Q: The target is a bacterial acylphosphatase: MTKTVRVRVTGKVQGVGFRAWTAKEAKARRLSGWVRNRRDGTVEAILSGDGPMVDAMLDLLRHGPSGRGVDDVEAQEWTGAVPDGFLVTETA

The starting nanobody, numbered sequentially along the chain, is: QVQLQESGGGLVQAGGSLRLSCAASGNISGINFRGWYRQAPGKEREFVAAISRRGSTNYADSVKGRFTISRDNAKNTVYLQMNSLKPEDTAVYYCASGFETYWGQGTQVTVSS

Predicted complex (target, then binder):
Amino acid sequence: MTKTVRVRVTGKVQGVGFRAWTAKEAKARRLSGWVRNRRDGTVEAILSGDGPMVDAMLDLLRHGPSGRGVDDVEAQEWTGAVPDGFLVTETA
Amino acid sequence: QVQLQESGGGLVQAGGSLRLSCAASGNISGINFRGWYRQAPGKEREFVAAISRRGSTNYADSVKGRFTISRDNAKNTVYLQMNSLKPEDTAVYYCASGFETYWGQGTQVTVSS
């Protein structure tokens, strides 16, 4: 069953390769969506795909690429547009 | 539904202080991240400060060292303590949450020289 979520990641998550890492790991799990920096210092993403893979991706985000620096991962259901593939998009 | 209500704005002389409050009500389960934004006349809305559920904070460079965001989870309220105010801080200040789905009506802050 397809699961689609909007995600906000809080912590020391900008300027540390977080977006590139997120895109790599999402693609490995065949997820569609995007990831971007926010001007509030957070990272925002849309993750869409197989429910267990989305859940695994959420757990991965809680650790981040180094196992530290992530304070919180907030997720909610997303009903908006989802692109084909997985993109790194402009800072908003 | 979530409702956000700002308060504490007003007129203050440069160098003065104000404390803004943002109270949340309604179905607030799952409302974790809160942010303050501001919009001056003729300008785009800009980020000011934010606080996560676990208390991590972020600030715009223009307010670091002068503004402090905090939260009182028992009251479902977030505060913005604004010290050393400057005329360029003059704006309508908005509280937002729920991935910026929910916004308050705004509170005017005017800093006179």

A: All structures and binding outcomes here are computed from models of the complex, not measured.

Q: Tighter or looser binding after swapping the binder's Gly30 to Tyr and Asn58 to Ser?

A: Looser, by prediction. Gly30 in CDR1 only grazes the target's Glu74, and Asn58 in CDR2 its Asp40 and Gly41. The mutant has no reliable pose, and such faint contacts don't explain why.

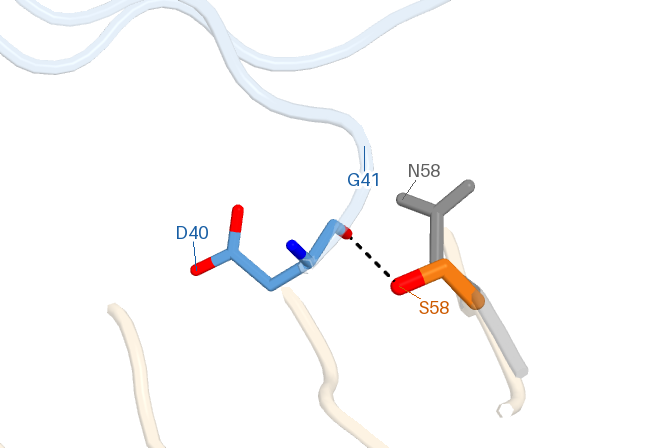
Asn58 to Ser near Asp40 and Gly41, with the old side chain gray, the new one orange and target residues blue. Here and below, any dashes link polar atoms that lie close in one sampled model; a bond that most other predictions lack is treated as absent in the text.

Q: Do Asn32 to Ala, Ser52 to Ala, Gly98 to Glu and Phe99 to Trp strengthen or weaken binding?

A: They are predicted to weaken it greatly, leaving no dependable pose. Originally, Asn32 rests on the target's Glu74, Ser52 on its Thr10, and Phe99 in CDR3 across its Arg6, Val7, Arg8, Glu74 and Gln76. Gly98 has no steady contact. Trimming small contacts while crowding CDR3 may be responsible.

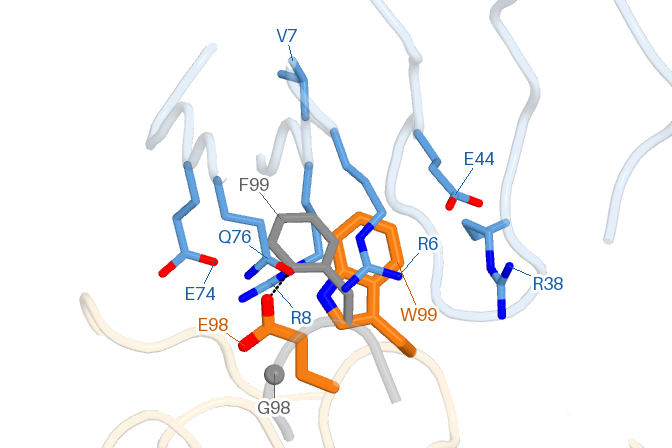
Phe99 to Trp and Gly98 to Glu near the target's Arg6, Arg8, Glu74 and Gln76.

Q: Is the mutant with Phe33 to Arg, Ser56 to Arg and Phe99 to Met an improvement?

A: Yes, a predicted improvement, and it becomes the best design so far. Phe33 lies against the target's Arg8, Asp40 and Thr42. Arg33 adds a salt bridge and a hydrogen bond to Asp40, though it sits near the like-charged Arg8. Arg56 turns serine's hydrogen bond with the target's Asp71 into a salt bridge and reaches Gly11. Flexible Met99 covers much the same strand surface as Phe and gains a backbone hydrogen bond to the target's Arg6. Charge pairing plausibly helps, but the swaps share the credit.

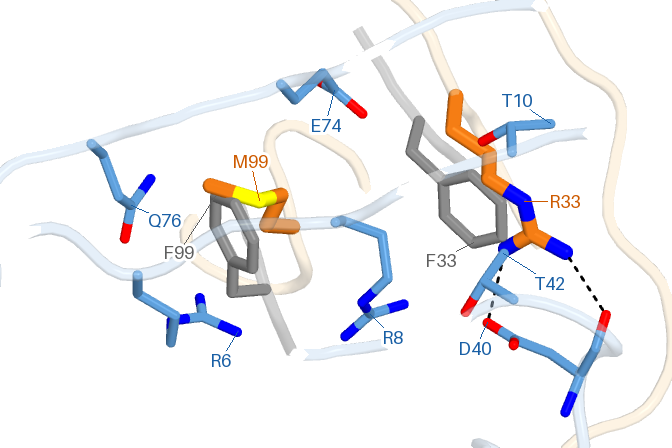
Phe99 to Met and Phe33 to Arg near the target's Arg6, Arg8, Asp40 and Glu74.

Q: If that design also had Asn32 to Lys, Arg33 to Tyr and Gly98 to Ala, would binding remain the same?

A: Yes, about the same in the prediction, so they aren't kept. Lys32 replaces a hydrogen bond to the target's Asp72 with a salt bridge. Tyr33 loses the bridge to Asp40 but still bonds to its backbone, and Ala98 gains a backbone hydrogen bond to the target's Arg8. Gains and losses may cancel.

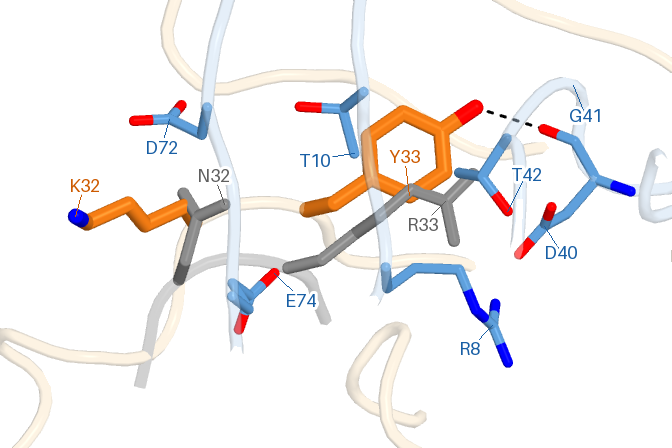
Arg33 to Tyr and Asn32 to Lys near the target's Thr10, Asp40 and Asp72.

Q: After Arg33 to Glu, Arg56 to Pro, Met99 to Asp and Thr101 to Val, does binding go down?

A: Yes, predicted binding falls steeply, with no trustworthy pose. The arginines that pair with the target's Asp40 and Asp71 are gone, as is the hydroxyl through which Thr101 can bond to its Gln76. The new acids would probably be repelled by the target's Asp40 and Glu74.

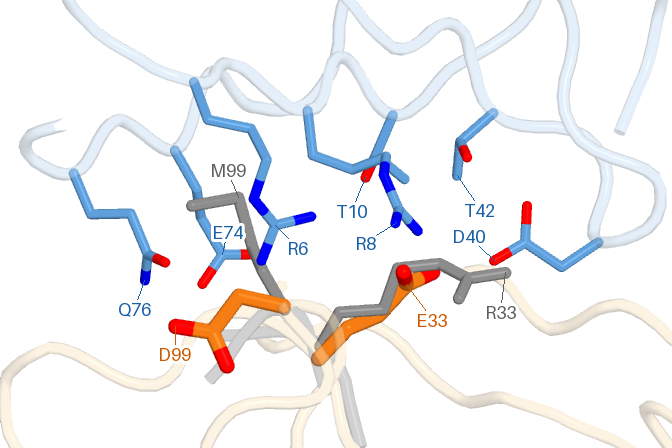
Met99 to Asp and Arg33 to Glu, laid onto the earlier pose, near the target's Arg8, Asp40 and Glu74.

Q: Quick check on Ser52 to Asp, Arg53 to Ser, Arg56 to Leu and Glu100 to Pro: gain, loss or wash?

A: A large predicted loss, with the pose uncertain. Ser52 and Arg53 make only light contact, but Arg56 bridges to the target's Asp71 and Glu100 to its Arg8. Removing both charge pairs while making CDR2 more acidic likely suits this surface poorly.

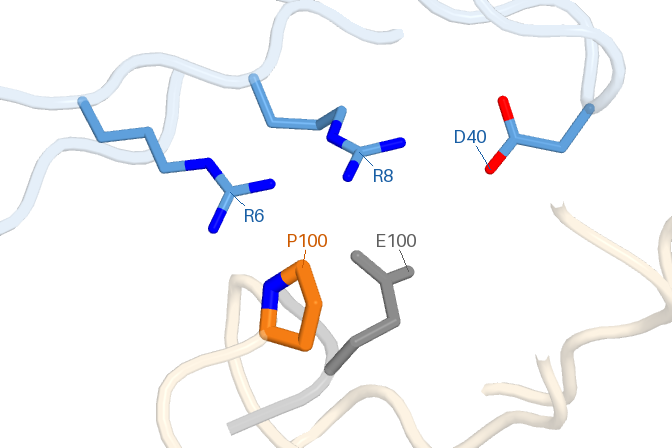
Glu100 to Pro near the target's Arg6, Arg8 and Asp40.

Q: Tighter or looser with Ser52 to Leu and Met99 to Gln?

A: Looser, the models say. Leu52 reaches the target's Thr10, Asp71 and Asp72, where serine only brushes Thr10. Gln99 adds hydrogen bonds to the backbone of the target's Arg6 and Glu74. However, the binder's Asn32, Arg54 and Arg56 each lose a contact. Leucine beside carboxylates may be unfavorable, since it covers them without offering a polar partner.

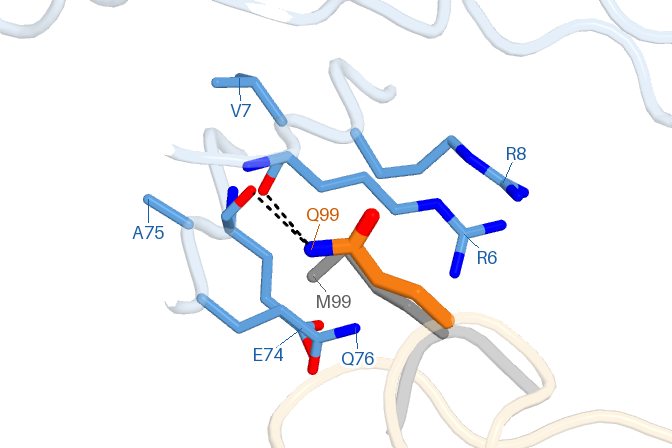
Met99 to Gln near the target's Arg6, Arg8, Glu74 and Gln76.

Q: Would Arg33 to Tyr, Arg56 to Ser and Met99 to Leu strengthen or weaken binding?

A: Predicted binding weakens sharply, and no convincing pose emerges. The salt bridges to the target's Asp40 and Asp71 are both removed. An earlier mutant with Tyr33 holds level, so suspicion falls on the other swaps or the combination.

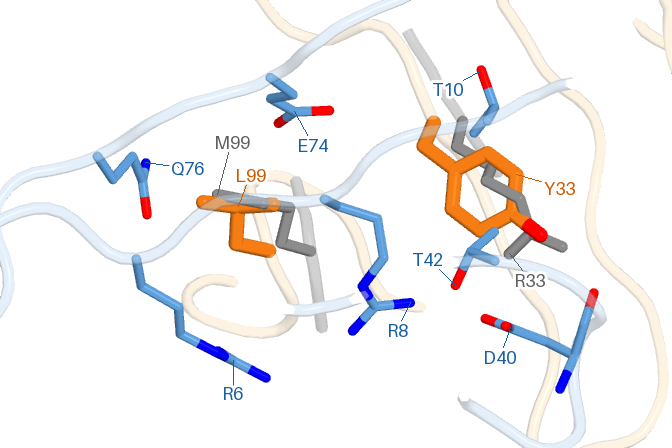
Met99 to Leu and Arg33 to Tyr near the target's Arg8, Asp40 and Glu74.

Q: Do Asn32 to Tyr, Met99 to Leu and Thr101 to Glu improve on the best design so far?

A: No, they are a predicted step backward. Leu99 reproduces methionine's contacts. Tyr32 still lies against the target's Asp72 and Glu74, trading a hydrogen bond to the first for a backbone one to the second. Glu101 loses threonine's hydrogen bond to the target's Gln76. These modest changes don't identify a culprit.

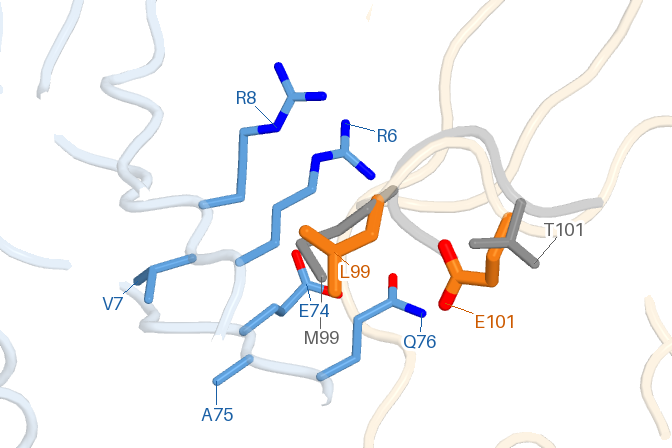
Met99 to Leu and Thr101 to Glu near the target's Arg6, Glu74 and Gln76.

Q: With Gly30 to Arg, Arg33 to Gln, Glu100 to Asp and Thr101 to Glu, would binding stay the same?

A: Yes, computed binding is about level, and the design stays as it is. Arg30, like glycine, only skims the target's Glu74. Gln33 gives up the salt bridge to Asp40 but keeps the bond to its backbone. Asp100 pairs with the target's Arg38 as well as Arg8, perhaps compensating. This time Glu101 keeps the hydrogen bond to Gln76.

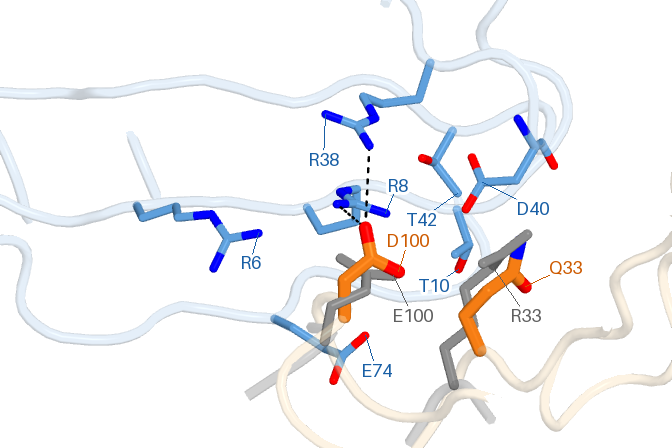
Arg33 to Gln and Glu100 to Asp near the target's Arg8, Arg38 and Asp40.

Q: Does binding drop after Ile31 to Leu, Asn32 to Lys, Ser52 to Asn and Thr101 to Ala?

A: No, it is predicted to rise, and all these swaps carry forward. Lys32 forms a salt bridge with the target's Asp72 in place of a hydrogen bond. Asn52, longer than serine and able to donate and accept hydrogen bonds, bonds to both Thr10 and Asp71 on the target. Position 31 has no steady contact either way, and Ala101 gives up the bond to Gln76.

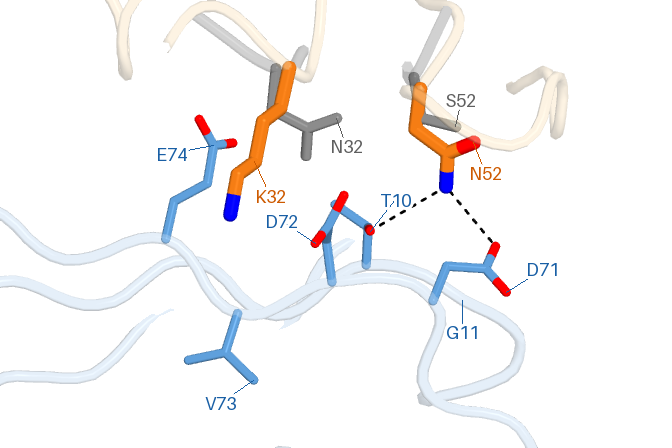
Asn32 to Lys and Ser52 to Asn near the target's Thr10, Asp71 and Asp72.

Q: Lys32 back to Asn and Asn52 back to Ser: gain, loss or wash?

A: A predicted loss. The salt bridge to the target's Asp72 reverts to a hydrogen bond, and the bonds to its Thr10 and Asp71 vanish. Since Leu31 and Ala101 remain, this supports Lys32 and Asn52 as a useful pair, without separating their contributions.

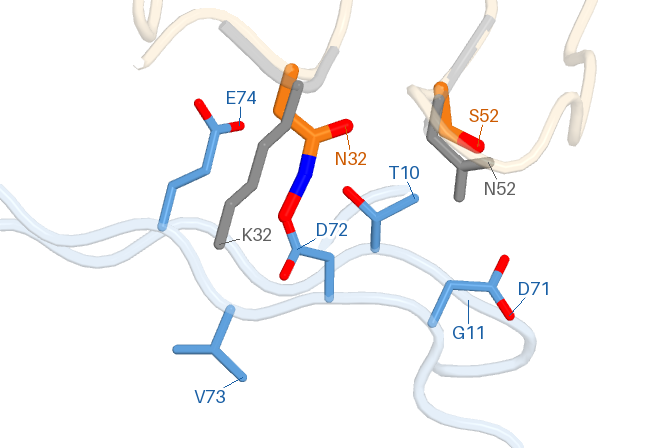
Lys32 to Asn and Asn52 to Ser near the target's Thr10, Asp71 and Asp72.

Q: Tighter or looser after Asn52 to Pro and Arg54 to Tyr?

A: Much looser, as modelled. Pro52 touches the target's Thr10 but cannot donate asparagine's hydrogen bonds. Tyr54 hardly reaches the target's Asp71, with which Arg54 forms a salt bridge. Stripping two polar partners from that aspartate probably explains much of the drop.

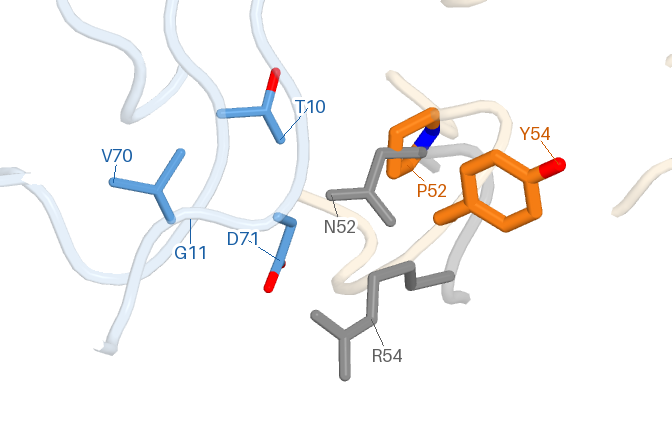
Asn52 to Pro and Arg54 to Tyr near the target's Thr10 and Asp71.

Q: Do Arg56 to Trp, Met99 to Tyr and Ala101 to Leu strengthen or weaken binding?

A: They are expected to weaken it severely, and the pose becomes unreliable. Trp56 cannot replace the salt bridge to the target's Asp71, and rigid Tyr99 may fit the strands less well than methionine. Ala101 has little contact to lose.

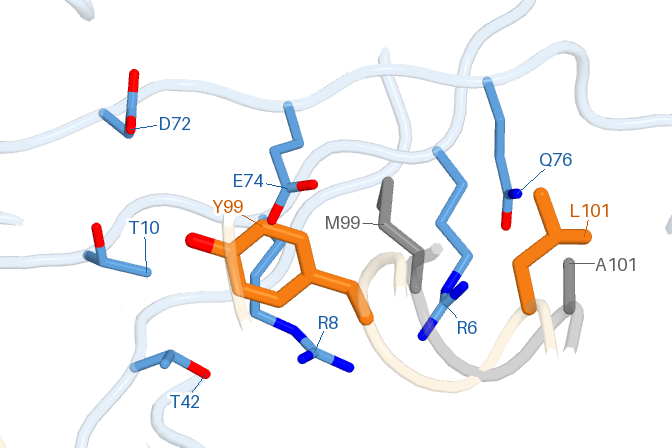
Met99 to Tyr and Ala101 to Leu, laid onto the earlier pose, near the target's Arg6, Arg8, Glu74 and Gln76.

Q: Are Arg56 to Leu, Asn58 to Lys and Met99 to His an improvement?

A: No, a big predicted step backward, again without a settled pose. Lys58 might seem suited to the target's Asp40, which Asn58 touches, but the mutant also gives up Arg56's bridge to Asp71 and Met99's broad contact. Any of these changes could contribute.

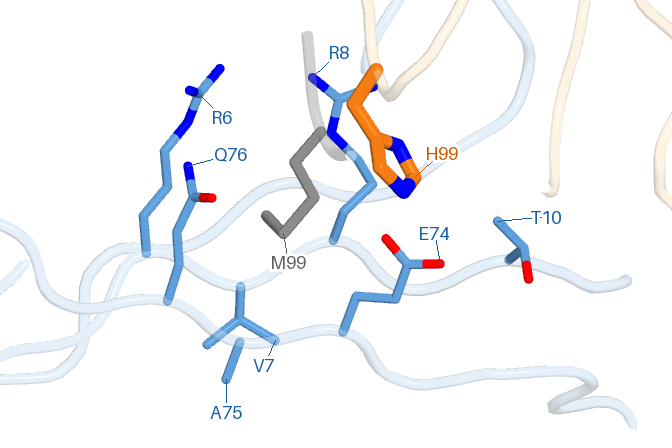
Met99 to His near the target's Arg6, Arg8, Glu74 and Gln76.

Q: If Arg53 to Leu and Asn58 to Phe were the only differences, would binding remain the same?

A: No, predicted binding increases, making this the best design so far. Phe58 leaves the target's Asp40 to lie against Gly11 and Gly41, whose lack of side chains exposes backbone that a flat ring can cover. Leu53 forfeits a salt bridge to the target's Asp72, though Lys32 still provides one. The ring is the likelier source of the gain, but it isn't tested alone.

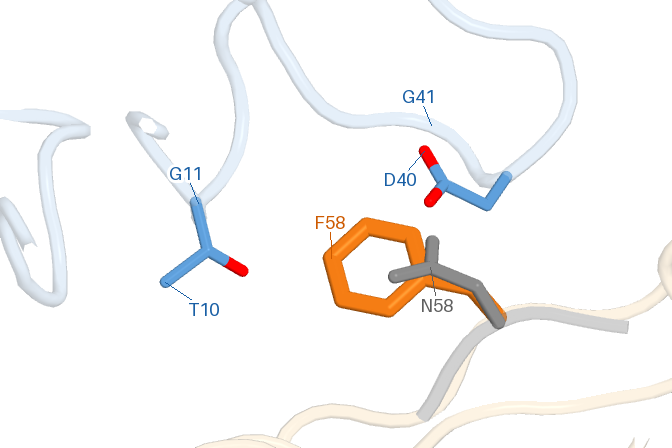
Asn58 to Phe near the target's Gly11, Asp40 and Gly41.

Q: After Lys32 to Asp and Arg33 to Lys, does binding go down?

A: Yes, a long way in the prediction. Lys33 preserves the salt bridge to the target's Asp40. Asp32 gains a hydrogen bond to the target's Thr10, but puts a negative charge beside its Asp72 and Glu74, while the binder's Asn52 and Met99 lose contacts. Repulsion at position 32 is the likely cause.

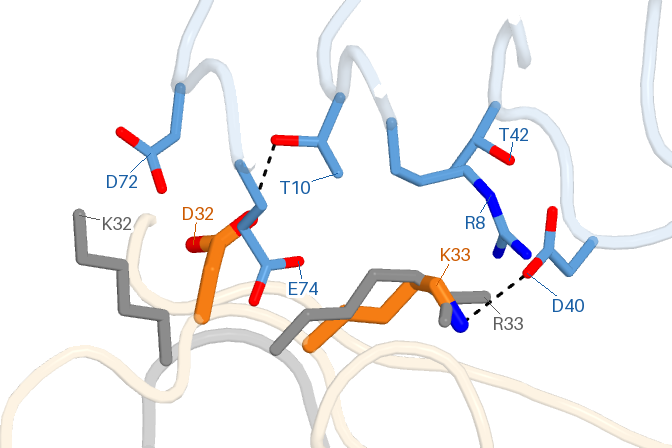
Arg33 to Lys and Lys32 to Asp near the target's Asp40, Asp72 and Glu74.

Q: Which design is best overall?

A: The one that adds Leu53 and Phe58. It has a confidently modelled interface and is predicted to bind far better than the start: QVQLQESGGGLVQAGGSLRLSCAASGNISGLKRRGWYRQAPGKEREFVAAINLRGRTFYADSVKGRFTISRDNAKNTVYLQMNSLKPEDTAVYYCASGMEAYWGQGTQVTVSS

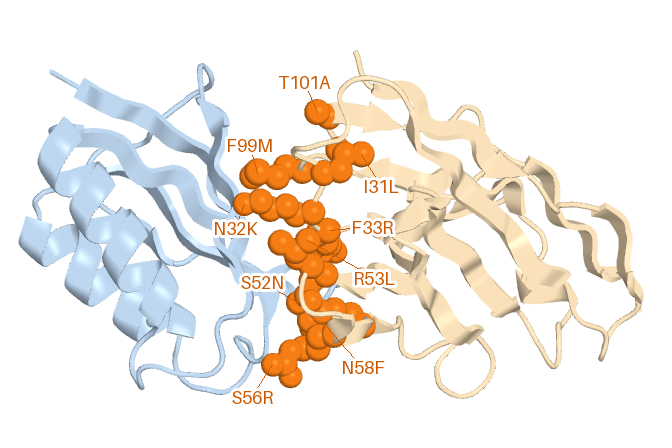
The whole final complex, with the target pale blue, the binder pale orange and side chains that differ from the start as orange spheres.

Q: What does this target want from a binder?

A: The predictions favor positive and polar side chains facing its acidic residues: Lys32 for the target's Asp72, Arg54 and Arg56 for its Asp71, and Asn52 linking its Asp71 and Thr10. Arg33 pairs with the target's Asp40, although mutants with Tyr or Gln there can hold level. They also favor Phe58 over the target's Gly11 and Gly41, flexible Met99 across the strands bearing its Arg6 and Glu74, and an acid at position 100 for its Arg8.

The models disfavor acids at binder positions 32, 33, 52 and 99, leucine or proline at 52, and replacing Met99 with a ring. Every mutant that gives up Arg56 also fares much worse. These swaps all come with others, so each preference remains an inference.